Redesigning an antibody Fv against glutaredoxin

The target is glutaredoxin from Thermodesulfobacteriota: MLNRHTLPPERVADARKESLAGEEAWKLLAGAREILVAKGKTYQVFDPRTDSKEAILAQALGRTGNLRAPTLRIGDRLLVGFSDSLYSQLVE

The starting Fv, numbered sequentially along each chain: VH: QVQLQQSGAELVRPGASVTLSCKASGYDLKYLEMHWVKQTPVHGLEWIGTINEVFGIEAYNQKFKGKAILTAGKSSSTAYMELRSLTSEDSAVYYCTGYVLGESYWGQGTLVTVSA VL: DVVMTQTPLSLPVSLGDQASISCRSSQSLLKSNGNTYLHWYLQKPGQSPNLLIYKVSNRASGVPDRFSGSGSGTDFTLKISRVEAEDLGVYFCSQDGSNPWTFGGGTKLEIK

Predicted structure:
Amino acid sequence: MLNRHTLPPERVADARKESLAGEEAWKLLAGAREILVAKGKTYQVFDPRTDSKEAILAQALGRTGNLRAPTLRIGDRLLVGFSDSLYSQLVE
Amino acid sequence: QVQLQQSGAELVRPGASVTLSCKASGYDLKYLEMHWVKQTPVHGLEWIGTINEVFGIEAYNQKFKGKAILTAGKSSSTAYMELRSLTSEDSAVYYCTGYVLGESYWGQGTLVTVSA
Amino acid sequence: DVVMTQTPLSLPVSLGDQASISCRSSQSLLKSNGNTYLHWYLQKPGQSPNLLIYKVSNRASGVPDRFSGSGSGTDFTLKISRVEAEDLGVYFCSQDGSNPWTFGGGTKLEIK
């Protein structure tokens, strides 16, 4: 589902078909420089350097405890979930 | 607790290739965004590129496309950088670096000397 | 590429002095998400670079409060309120909001 919403593929990578949950999801999130998580029509920005694991996981995991889909990398940032405002970051 | 241990110094001839390694301990390389940086007195610090195993993607500074090839060994927790077609301009210290839990980690650097 | 220009190139000080280092970028480092991706590193003699300040003014873990960062847009400053011997080395500013990541040329802080 990487190319839904007219994404520029050469600057975007989707997580492979691995389902990441719990601590594995956290390991990916903890290694990112910055995490942008869809929230309603907008998004919330997290920095693993200063934001707590609990705060990040509360937003980044879905109800099943899996990392919300889609999860995309653009440059040094992770985009978790979908919203129109979040995906506007892909053209910046 | 997280440590990046780089391979030892290299003395190589022009035209050859060399592969540098960076072993991550205290964190699984699979989840780590590993960056490579070149340092010379003339150009200072230059970002070479990034590898992330979960996404299966390498991103390169355009200046280093064709010069550097980044790979990772899943079972060895080791990132690799191959430098191809070496010239004296490739003589430098090369670092690997990554972030975990808001902390920046750097390898100790690998000196590459290209000499006829 | 975003060019990062540091001044001065060399900064001799006495212990206890205040030190100030300037960094200018060729374009604004402010992104539409409201963050400014300007960072400062210190490379002590014989060591790898180490993060001091991220996103203009946030001290990395373990960095003493005598280090402070400020600035906006294209103009940034790192200040050391009271230089100690452990602060000696080369300071780099960097940006990673645009690829390629780029670094300033460095400022060597040394004792007079």
């Amino acid at each position: 589902m990487l190319n839904r919403h007219t994404l520029p593929p050469e600057r975007v990578a989707d997580a492979r078909k691995e389902s990441l949950a719990g601590e594995e999801a956290w390991k990916l999130l903890a290694g990112a420089r910055e995490i942008l998580v869809a929230k309603g029509k907008t998004y919330q920005v997290f920095d693993p350097r200063t934001d707590s694991k609990e705060a990040i996981l509360a937003q980044a995991l879905g109800r099943t405890g899996n990392l919300r889909a889609p999860t995309l990398r653009i440059g040094d940032r992770l985009l978790v979930g979908f919203s129109d405002s979040l995906y506007s970051q892909l053209v910046e | 607790q997280v440590q990046l241990q780089q391979s030892g110094a290299e003395l190589v001839r022009p035209g050859a290739s060399v592969t540098l390694s960076c072993k991550a301990s205290g964190y699984d390389l699979k989840y780590l965004e590993m960056h490579w940086v070149k340092q010379t007195p003339v150009h200072g610090l230059e970002w070479i590129g990034t590898i992330n195993e979960v996404f299966g993607i390498e991103a390169y500074n355009q200046k280093f496309k064709g010069k550097a090839i980044l790979t990772a060994g899943k079972s060895s927790s080791t990132a690799y950088m191959e430098l191809r077609s070496l010239t004296s301009e490739d003589s430098a210290v090369y670092y690997c670096t990554g972030y975990v839990l808001g902390e920046s980690y750097w390898g100790q650097g690998t000196l590459v000397t290209v000499s006829a | 590429d975003v060019v990062m220009t540091q001044t001065p190139l060399s900064l001799p000080v006495s212990l206890g002095d205040q030190a100030s280092i300037s960094c200018r970028s060729s374009q604004s480092l402010l992104k539409s998400n409201g963050n400014t991706y300007l960072h400062w590193y210190l490379q002590k003699p014989g060591q790898s670079p180490n993060l001091l300040i991220y996103k203009v003014s946030n001290r990395a873990s373990g960095v003493p409060d005598r280090f402070s960062g400020s600035g906006s847009g294209t103009d940034f400053t790192l200040k050391i309120s009271r230089v100690e011997a452990e602060d000696l080395g080369v300071y780099f500013c960097s940006q990673d909001g645009s690829n390629p990541w780029t670094f300033g040329g460095g400022t060597k802080l040394e004792i007079k």

All structures and binding effects here are computed predictions, untested by experiment.

Trial 1 swaps heavy leucine 101 to phenylalanine and light tryptophan 101 to tyrosine. The leucine rests against target Trp26 and Ala30, bonding backbone to backbone with the latter, while the tryptophan meets target Arg33 and Asp76. The predicted consequence for complex formation is a loss. No reliable bound structure emerges, so contacts cannot explain it, and the starting design remains the incumbent, the best so far.

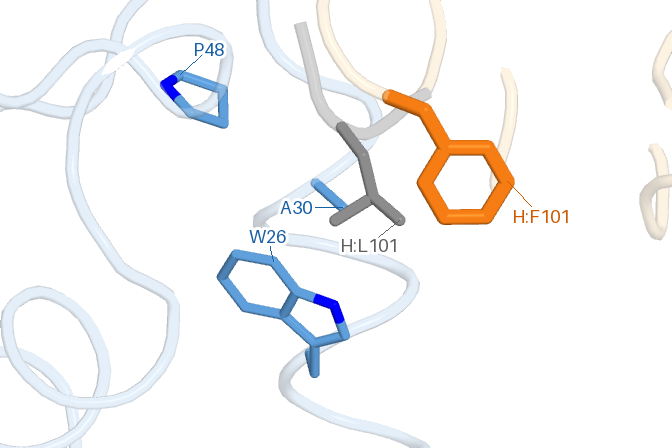
Heavy leucine 101 (gray) to phenylalanine (orange), with target Trp26, Ala30 and Pro48 (blue). Here and below, any dashes link polar atoms that lie close in one sampled model; the text counts only contacts that most of the models share.

Trial 2 swaps heavy tyrosine 31 to phenylalanine and heavy tyrosine 99 to glycine. Tyr31 lies along target helix residues Glu24, Lys27 and Leu28, and Tyr99 hydrogen-bonds to target Arg33. The computed verdict is a loss. The complex is too uncertain to show whether the missing hydroxyl or the missing side chain matters more.

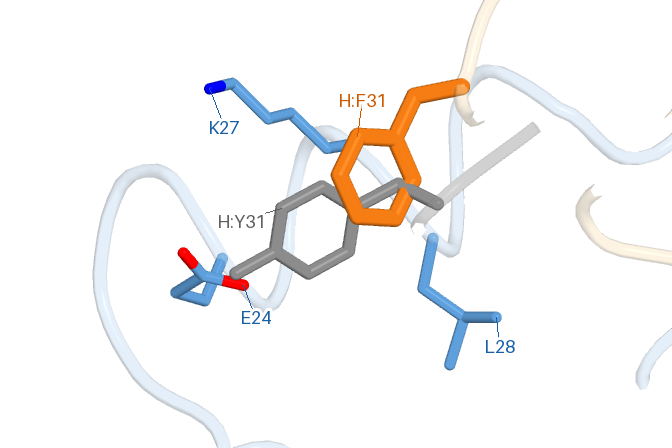
Heavy tyrosine 31 to phenylalanine, with target Glu24, Lys27 and Leu28.

Trial 3 swaps heavy isoleucine 57 to leucine and heavy glycine 102 to valine. The isoleucine contacts target Ala13, and the glycine grazes target Arg49. If we introduce both, we see looser predicted binding. The antibody's placement becomes doubtful, leaving the cause open.

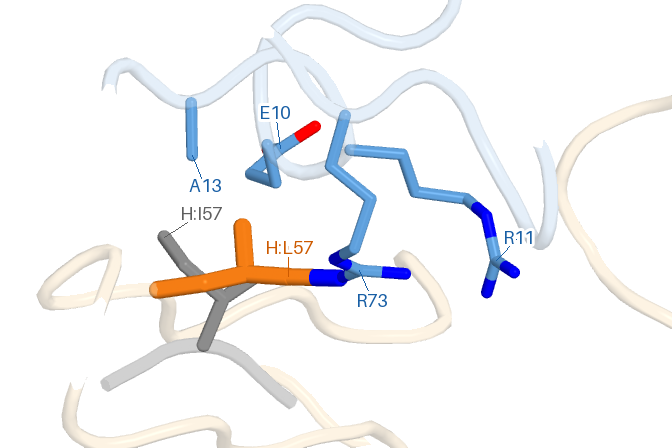
Heavy isoleucine 57 to leucine, with target Glu10, Arg11, Ala13 and Arg73.

Trial 4 swaps heavy phenylalanine 55 to tyrosine and heavy tyrosine 99 to glutamate. Phe55, in CDR-H2, covers a target patch including Ala13, Leu28, Thr71 and Leu78, while Tyr99 leans on target Arg33. Relative to the incumbent, the pair seems to disfavor the modeled complex. There is no dependable structure to inspect, though burying a hydroxyl in a largely nonpolar patch could be costly.

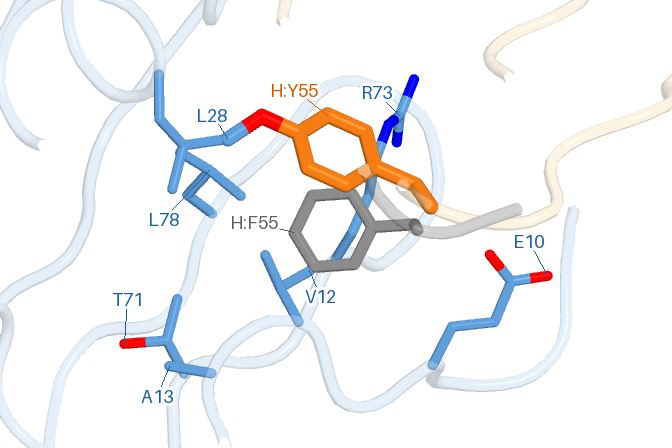
Heavy phenylalanine 55 to tyrosine, with target Ala13, Leu28, Thr71 and Leu78.

Trial 5, still on the starting design, swaps heavy glutamate 33 to alanine and heavy glutamate 103 to glutamine. Glu33 forms a salt bridge with target Arg73, and Glu103 skims target Arg49. Predicted binding rises, and this becomes the incumbent. Ala33 still touches Arg73, while light Asn33 and the light Arg59 backbone gain hydrogen bonds to target Gln89 and Arg49, respectively. The salt bridge may not have repaid the cost of stripping water from glutamate, although neither swap is tested alone.

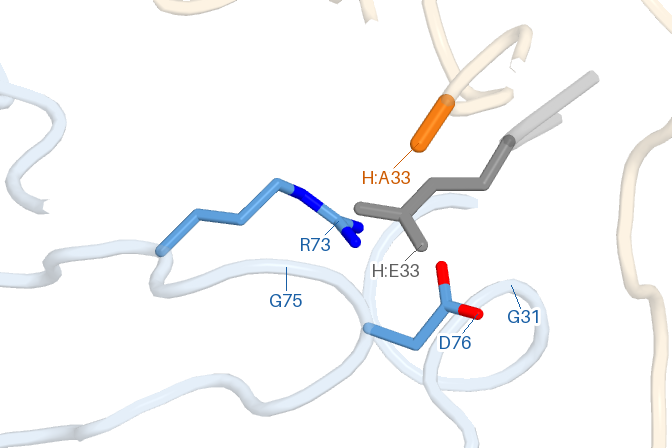
Heavy glutamate 33 to alanine, with target Arg73, Gly75 and Asp76.

Trial 6 swaps heavy asparagine 52 to leucine and heavy phenylalanine 55 to leucine. Asn52 only brushes target Arg73, while Phe55 spreads over the patch around target Leu28. The modeled effect on complex formation is a gain, and both swaps carry forward. Leu52 reaches Leu28, and Leu55 keeps a smaller footprint on target Ala13, Leu28 and Thr71. Light Lys31 and Ser98 add hydrogen bonds to the target Glu92 backbone. Paired leucines may fit this greasy surface better than an amide and a ring.

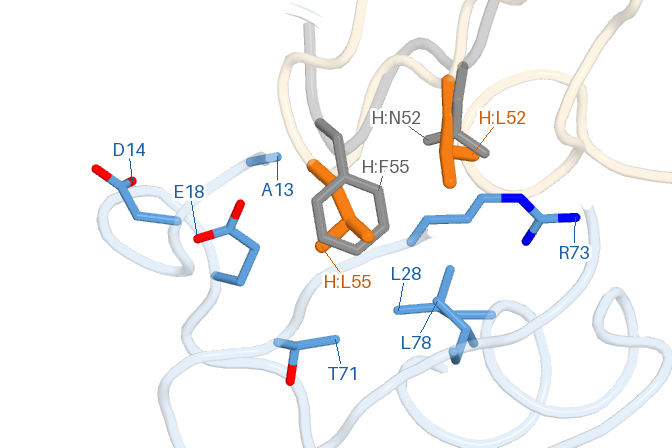
Heavy phenylalanine 55 to leucine and asparagine 52 to leucine, with target Ala13, Leu28, Thr71 and Arg73.

Trial 7 swaps heavy glycine 56 to arginine and light tyrosine 37 to tryptophan. The glycine has no lasting target contact, whereas the tyrosine hydrogen-bonds to target Glu34 and touches target Arg77. The computed verdict is neutral, so the incumbent stays. Arg56 hardly reaches target Arg16. Trp37 adds contact with target Arg33 but gives up the hydrogen bond, so gains and losses, here and elsewhere, plausibly cancel.

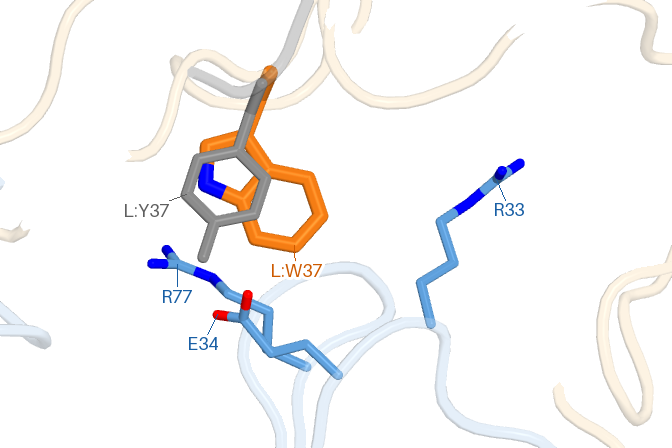
Light tyrosine 37 to tryptophan, with target Arg33, Glu34 and Arg77.

Trial 8 swaps heavy tyrosine 99 to histidine and heavy glycine 102 to valine, both in CDR-H3. Tyr99 now sits against target Ala32 and Arg33, with Gly102 just reaching target Arg49. If we make these swaps, we can expect looser binding. His99 adds a hydrogen bond to Arg33 and Val102 presses on Arg49, but light His39 loses Arg33. The contacts give no clear explanation. Val102 also appears in trial 3, suggesting, without proof, that this loop benefits from glycine's flexibility.

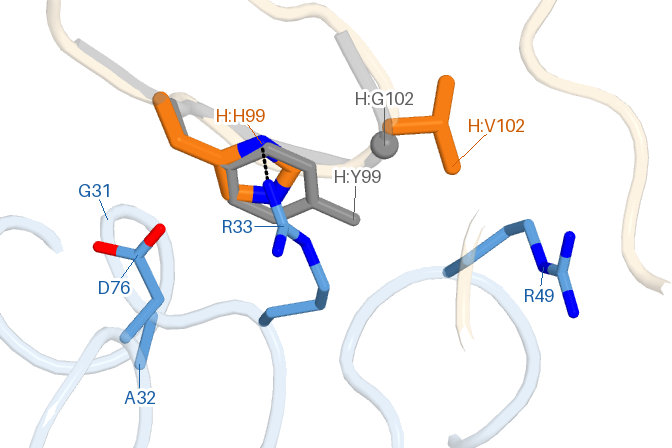
Heavy tyrosine 99 to histidine and glycine 102 to valine, with target Ala32, Arg33 and Arg49.

Trial 9 swaps heavy tyrosine 31 to isoleucine and heavy valine 54 to threonine. Tyr31 lines the target helix, now hydrogen-bonding to its Glu24, and Val54 touches target Leu20 and Leu28. Against the incumbent, the pair is predicted to disfavor complex formation. Ile31 loses Glu24, Thr54 keeps valine's neighbors, and heavy Leu52 slips off Leu28. Isoleucine probably lacks the reach, and threonine's hydroxyl may sit poorly among leucines.

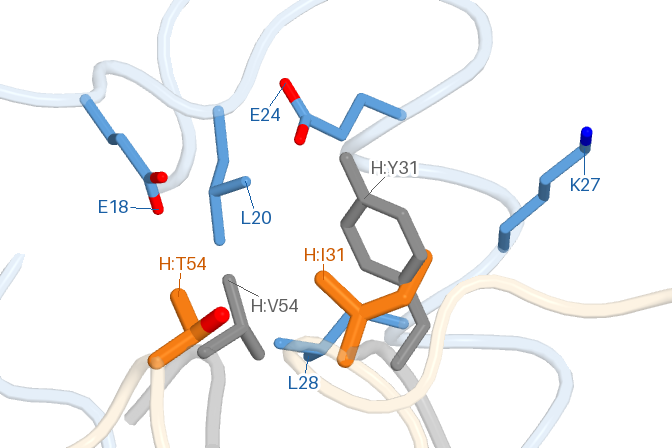
Heavy tyrosine 31 to isoleucine and valine 54 to threonine, with target Leu20, Glu24, Lys27 and Leu28.

Trial 10 swaps heavy tyrosine 99 to isoleucine and heavy leucine 101 to glycine. Tyr99 contacts target Ala32 and Arg33, and Leu101 contacts target Ala30 and Pro48. Modeled binding stays level, and neither swap is kept. Ile99 meets target Arg33 and Asp76, while Gly101 preserves the backbone hydrogen bond to Ala30. That bond may matter more than the leucine side chain, or Ile99 may offset its removal.

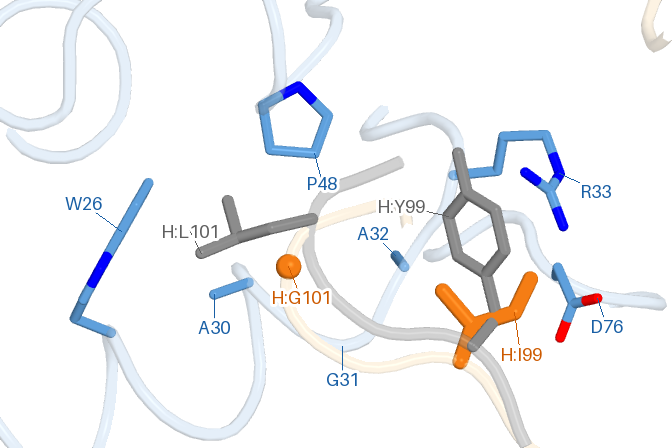
Heavy tyrosine 99 to isoleucine and leucine 101 to glycine, with target Ala30, Arg33, Pro48 and Asp76.

Trial 11 swaps heavy tyrosine 27 to tryptophan and heavy valine 100 to isoleucine. Tyr27 rests on target Lys27 and hydrogen-bonds to its backbone, while Val100 skirts target Ala30 and Gly31. The predicted consequence is no real difference, leaving the incumbent in place. Trp27 trades the hydrogen bond for contact with Ala30, apparently an even exchange, and Ile100 stays peripheral.

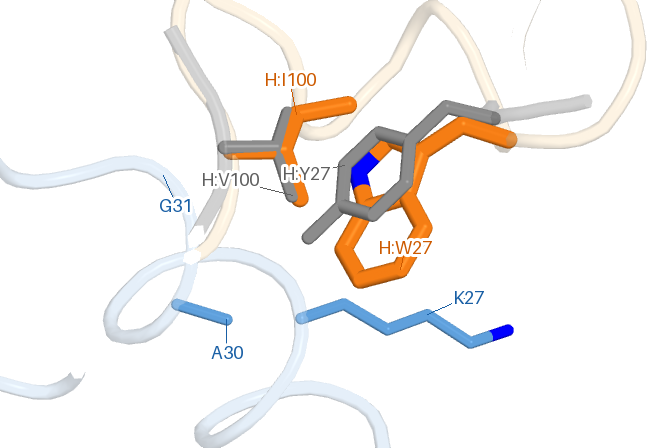
Heavy tyrosine 27 to tryptophan and valine 100 to isoleucine, with target Lys27, Ala30 and Gly31.

Trial 12 swaps heavy leucine 52 to tyrosine and heavy valine 54 to tryptophan. Both old residues touch target Leu28, and the valine also meets target Leu20. The computed verdict is a loss. Tyr52 extends to target Arg73 and Trp54 to target Arg16 and Glu18, but heavy Leu55 loses Leu28 and light Ser98 loses its bond to target Glu92. The large rings may crowd a patch that is already filled.

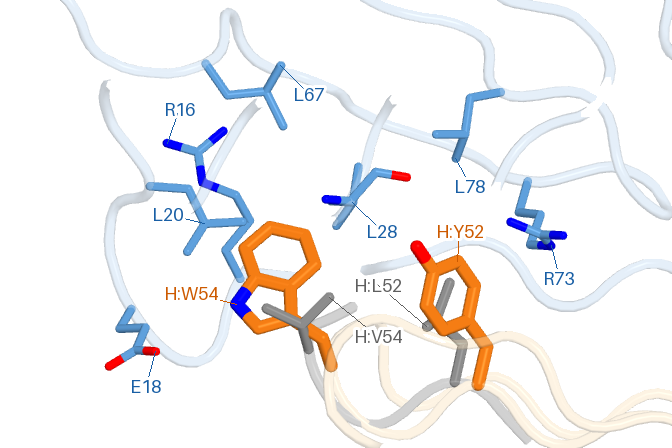
Heavy valine 54 to tryptophan and leucine 52 to tyrosine, with target Arg16, Leu20, Leu28 and Arg73.

Trial 13, still on the trial 6 design, swaps heavy valine 54 to alanine and heavy tyrosine 99 to leucine. Val54 lies against target Leu20 and Leu28, and Tyr99 against target Ala32 and Arg33. If we introduce the pair, we see tighter predicted binding and a new incumbent. Leu99 keeps tyrosine's partners and adds target Asp76, whose backbone gains a hydrogen bond from light Asp96. Ala54 makes only glancing contact, while heavy Tyr31 reaches Leu20. Leucine may fit the target loops better and alanine may free space, but their contributions cannot be separated.

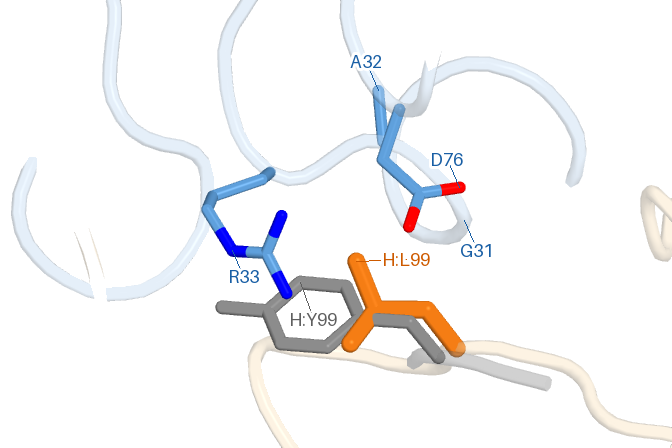
Heavy tyrosine 99 to leucine, with target Ala32, Arg33 and Asp76.

Trial 14 swaps heavy glutamate 58 to methionine and heavy leucine 101 to phenylalanine. Glu58 grazes target Asp14, and Leu101 sits on target Ala30 and Pro48. Relative to the incumbent, modeled complex formation seems unaffected, so neither is adopted. Met58 finds no steady partner, and Phe101 loses Pro48 but retains Ala30 and its backbone bond. As with glycine, that bond may explain the tolerance. This casts suspicion on light Tyr101 in trial 1, although the surrounding sequence differs.

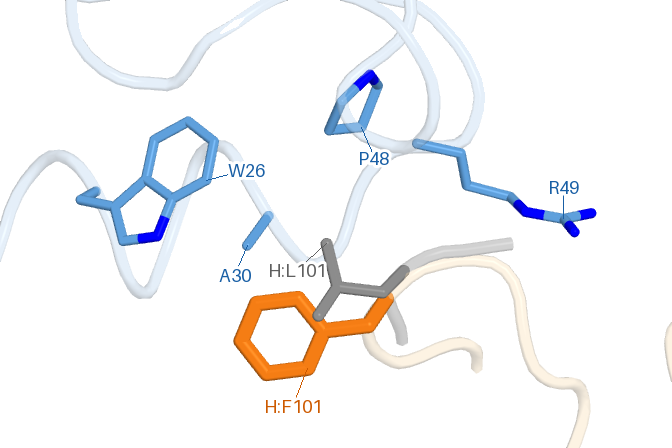
Heavy leucine 101 to phenylalanine, with target Trp26, Ala30, Pro48 and Arg49.

Trial 15 swaps light serine 32 to aspartate and light tyrosine 54 to valine. Ser32, in CDR-L1, hydrogen-bonds to target Gln89 and Glu92. Tyr54, in the framework, touches target Arg33 and hydrogen-bonds to target Arg49. Predicted binding drops sharply. The antibody shifts and those hydrogen bonds vanish, leaving Asp32 near Glu92 and Val54 against target Arg49 and Thr50. Repulsion between the carboxylates is a likely cause, perhaps compounded by losing the tyrosine.

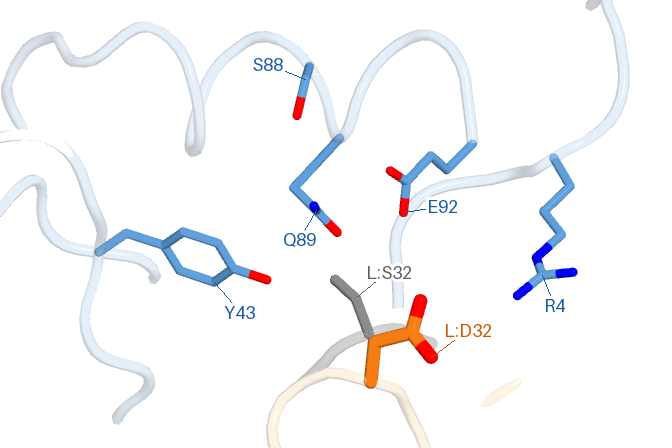
Light serine 32 to aspartate, with target Tyr43, Gln89 and Glu92.

The best design overall comes from trial 13 and is predicted to bind far better than the start. It carries heavy Ala33, Leu52, Ala54, Leu55, Leu99 and Gln103, with the light chain unchanged.

Its sequence: VH: QVQLQQSGAELVRPGASVTLSCKASGYDLKYLAMHWVKQTPVHGLEWIGTILEALGIEAYNQKFKGKAILTAGKSSSTAYMELRSLTSEDSAVYYCTGLVLGQSYWGQGTLVTVSA VL: DVVMTQTPLSLPVSLGDQASISCRSSQSLLKSNGNTYLHWYLQKPGQSPNLLIYKVSNRASGVPDRFSGSGSGTDFTLKISRVEAEDLGVYFCSQDGSNPWTFGGGTKLEIK

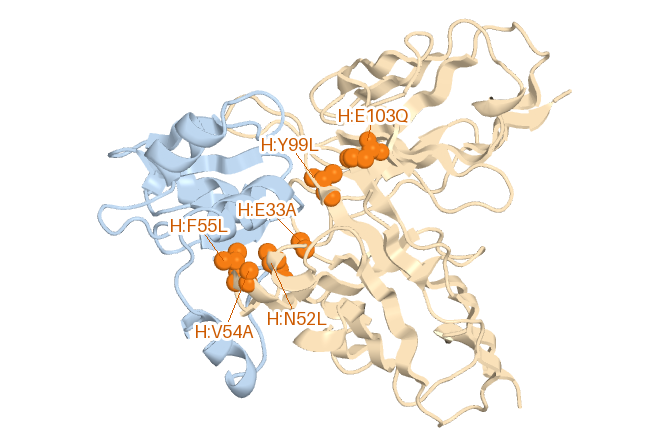
The final complex, with the target pale blue, the antibody pale orange and the changed side chains as orange spheres.

Against this target, the predictions favor modest aliphatic side chains at the heavy chain's main contacts: leucines at heavy 52 and 55 against target Leu28, leucine at heavy 99 against target Ala32, Arg33 and Asp76, and alanine at heavy 33 beside target Arg73. They also favor a small residue at heavy 54, tyrosine at heavy 31 along the target helix, and probably glycine at heavy 102. Heavy 101 supplies a backbone hydrogen bond to target Ala30 and appears to accept varied side chains.

On the light chain, the favored design keeps polar partners: Ser32 for target Gln89 and Glu92, Asn35, Tyr37 and Lys55 for target Glu34, and Tyr54 for target Arg49. The predictions discourage negative charge near target Glu92, bulky rings at heavy 52 and 54, and adding contacts at the expense of existing ones. Because every trial pairs its swaps, each single-position preference remains an inference.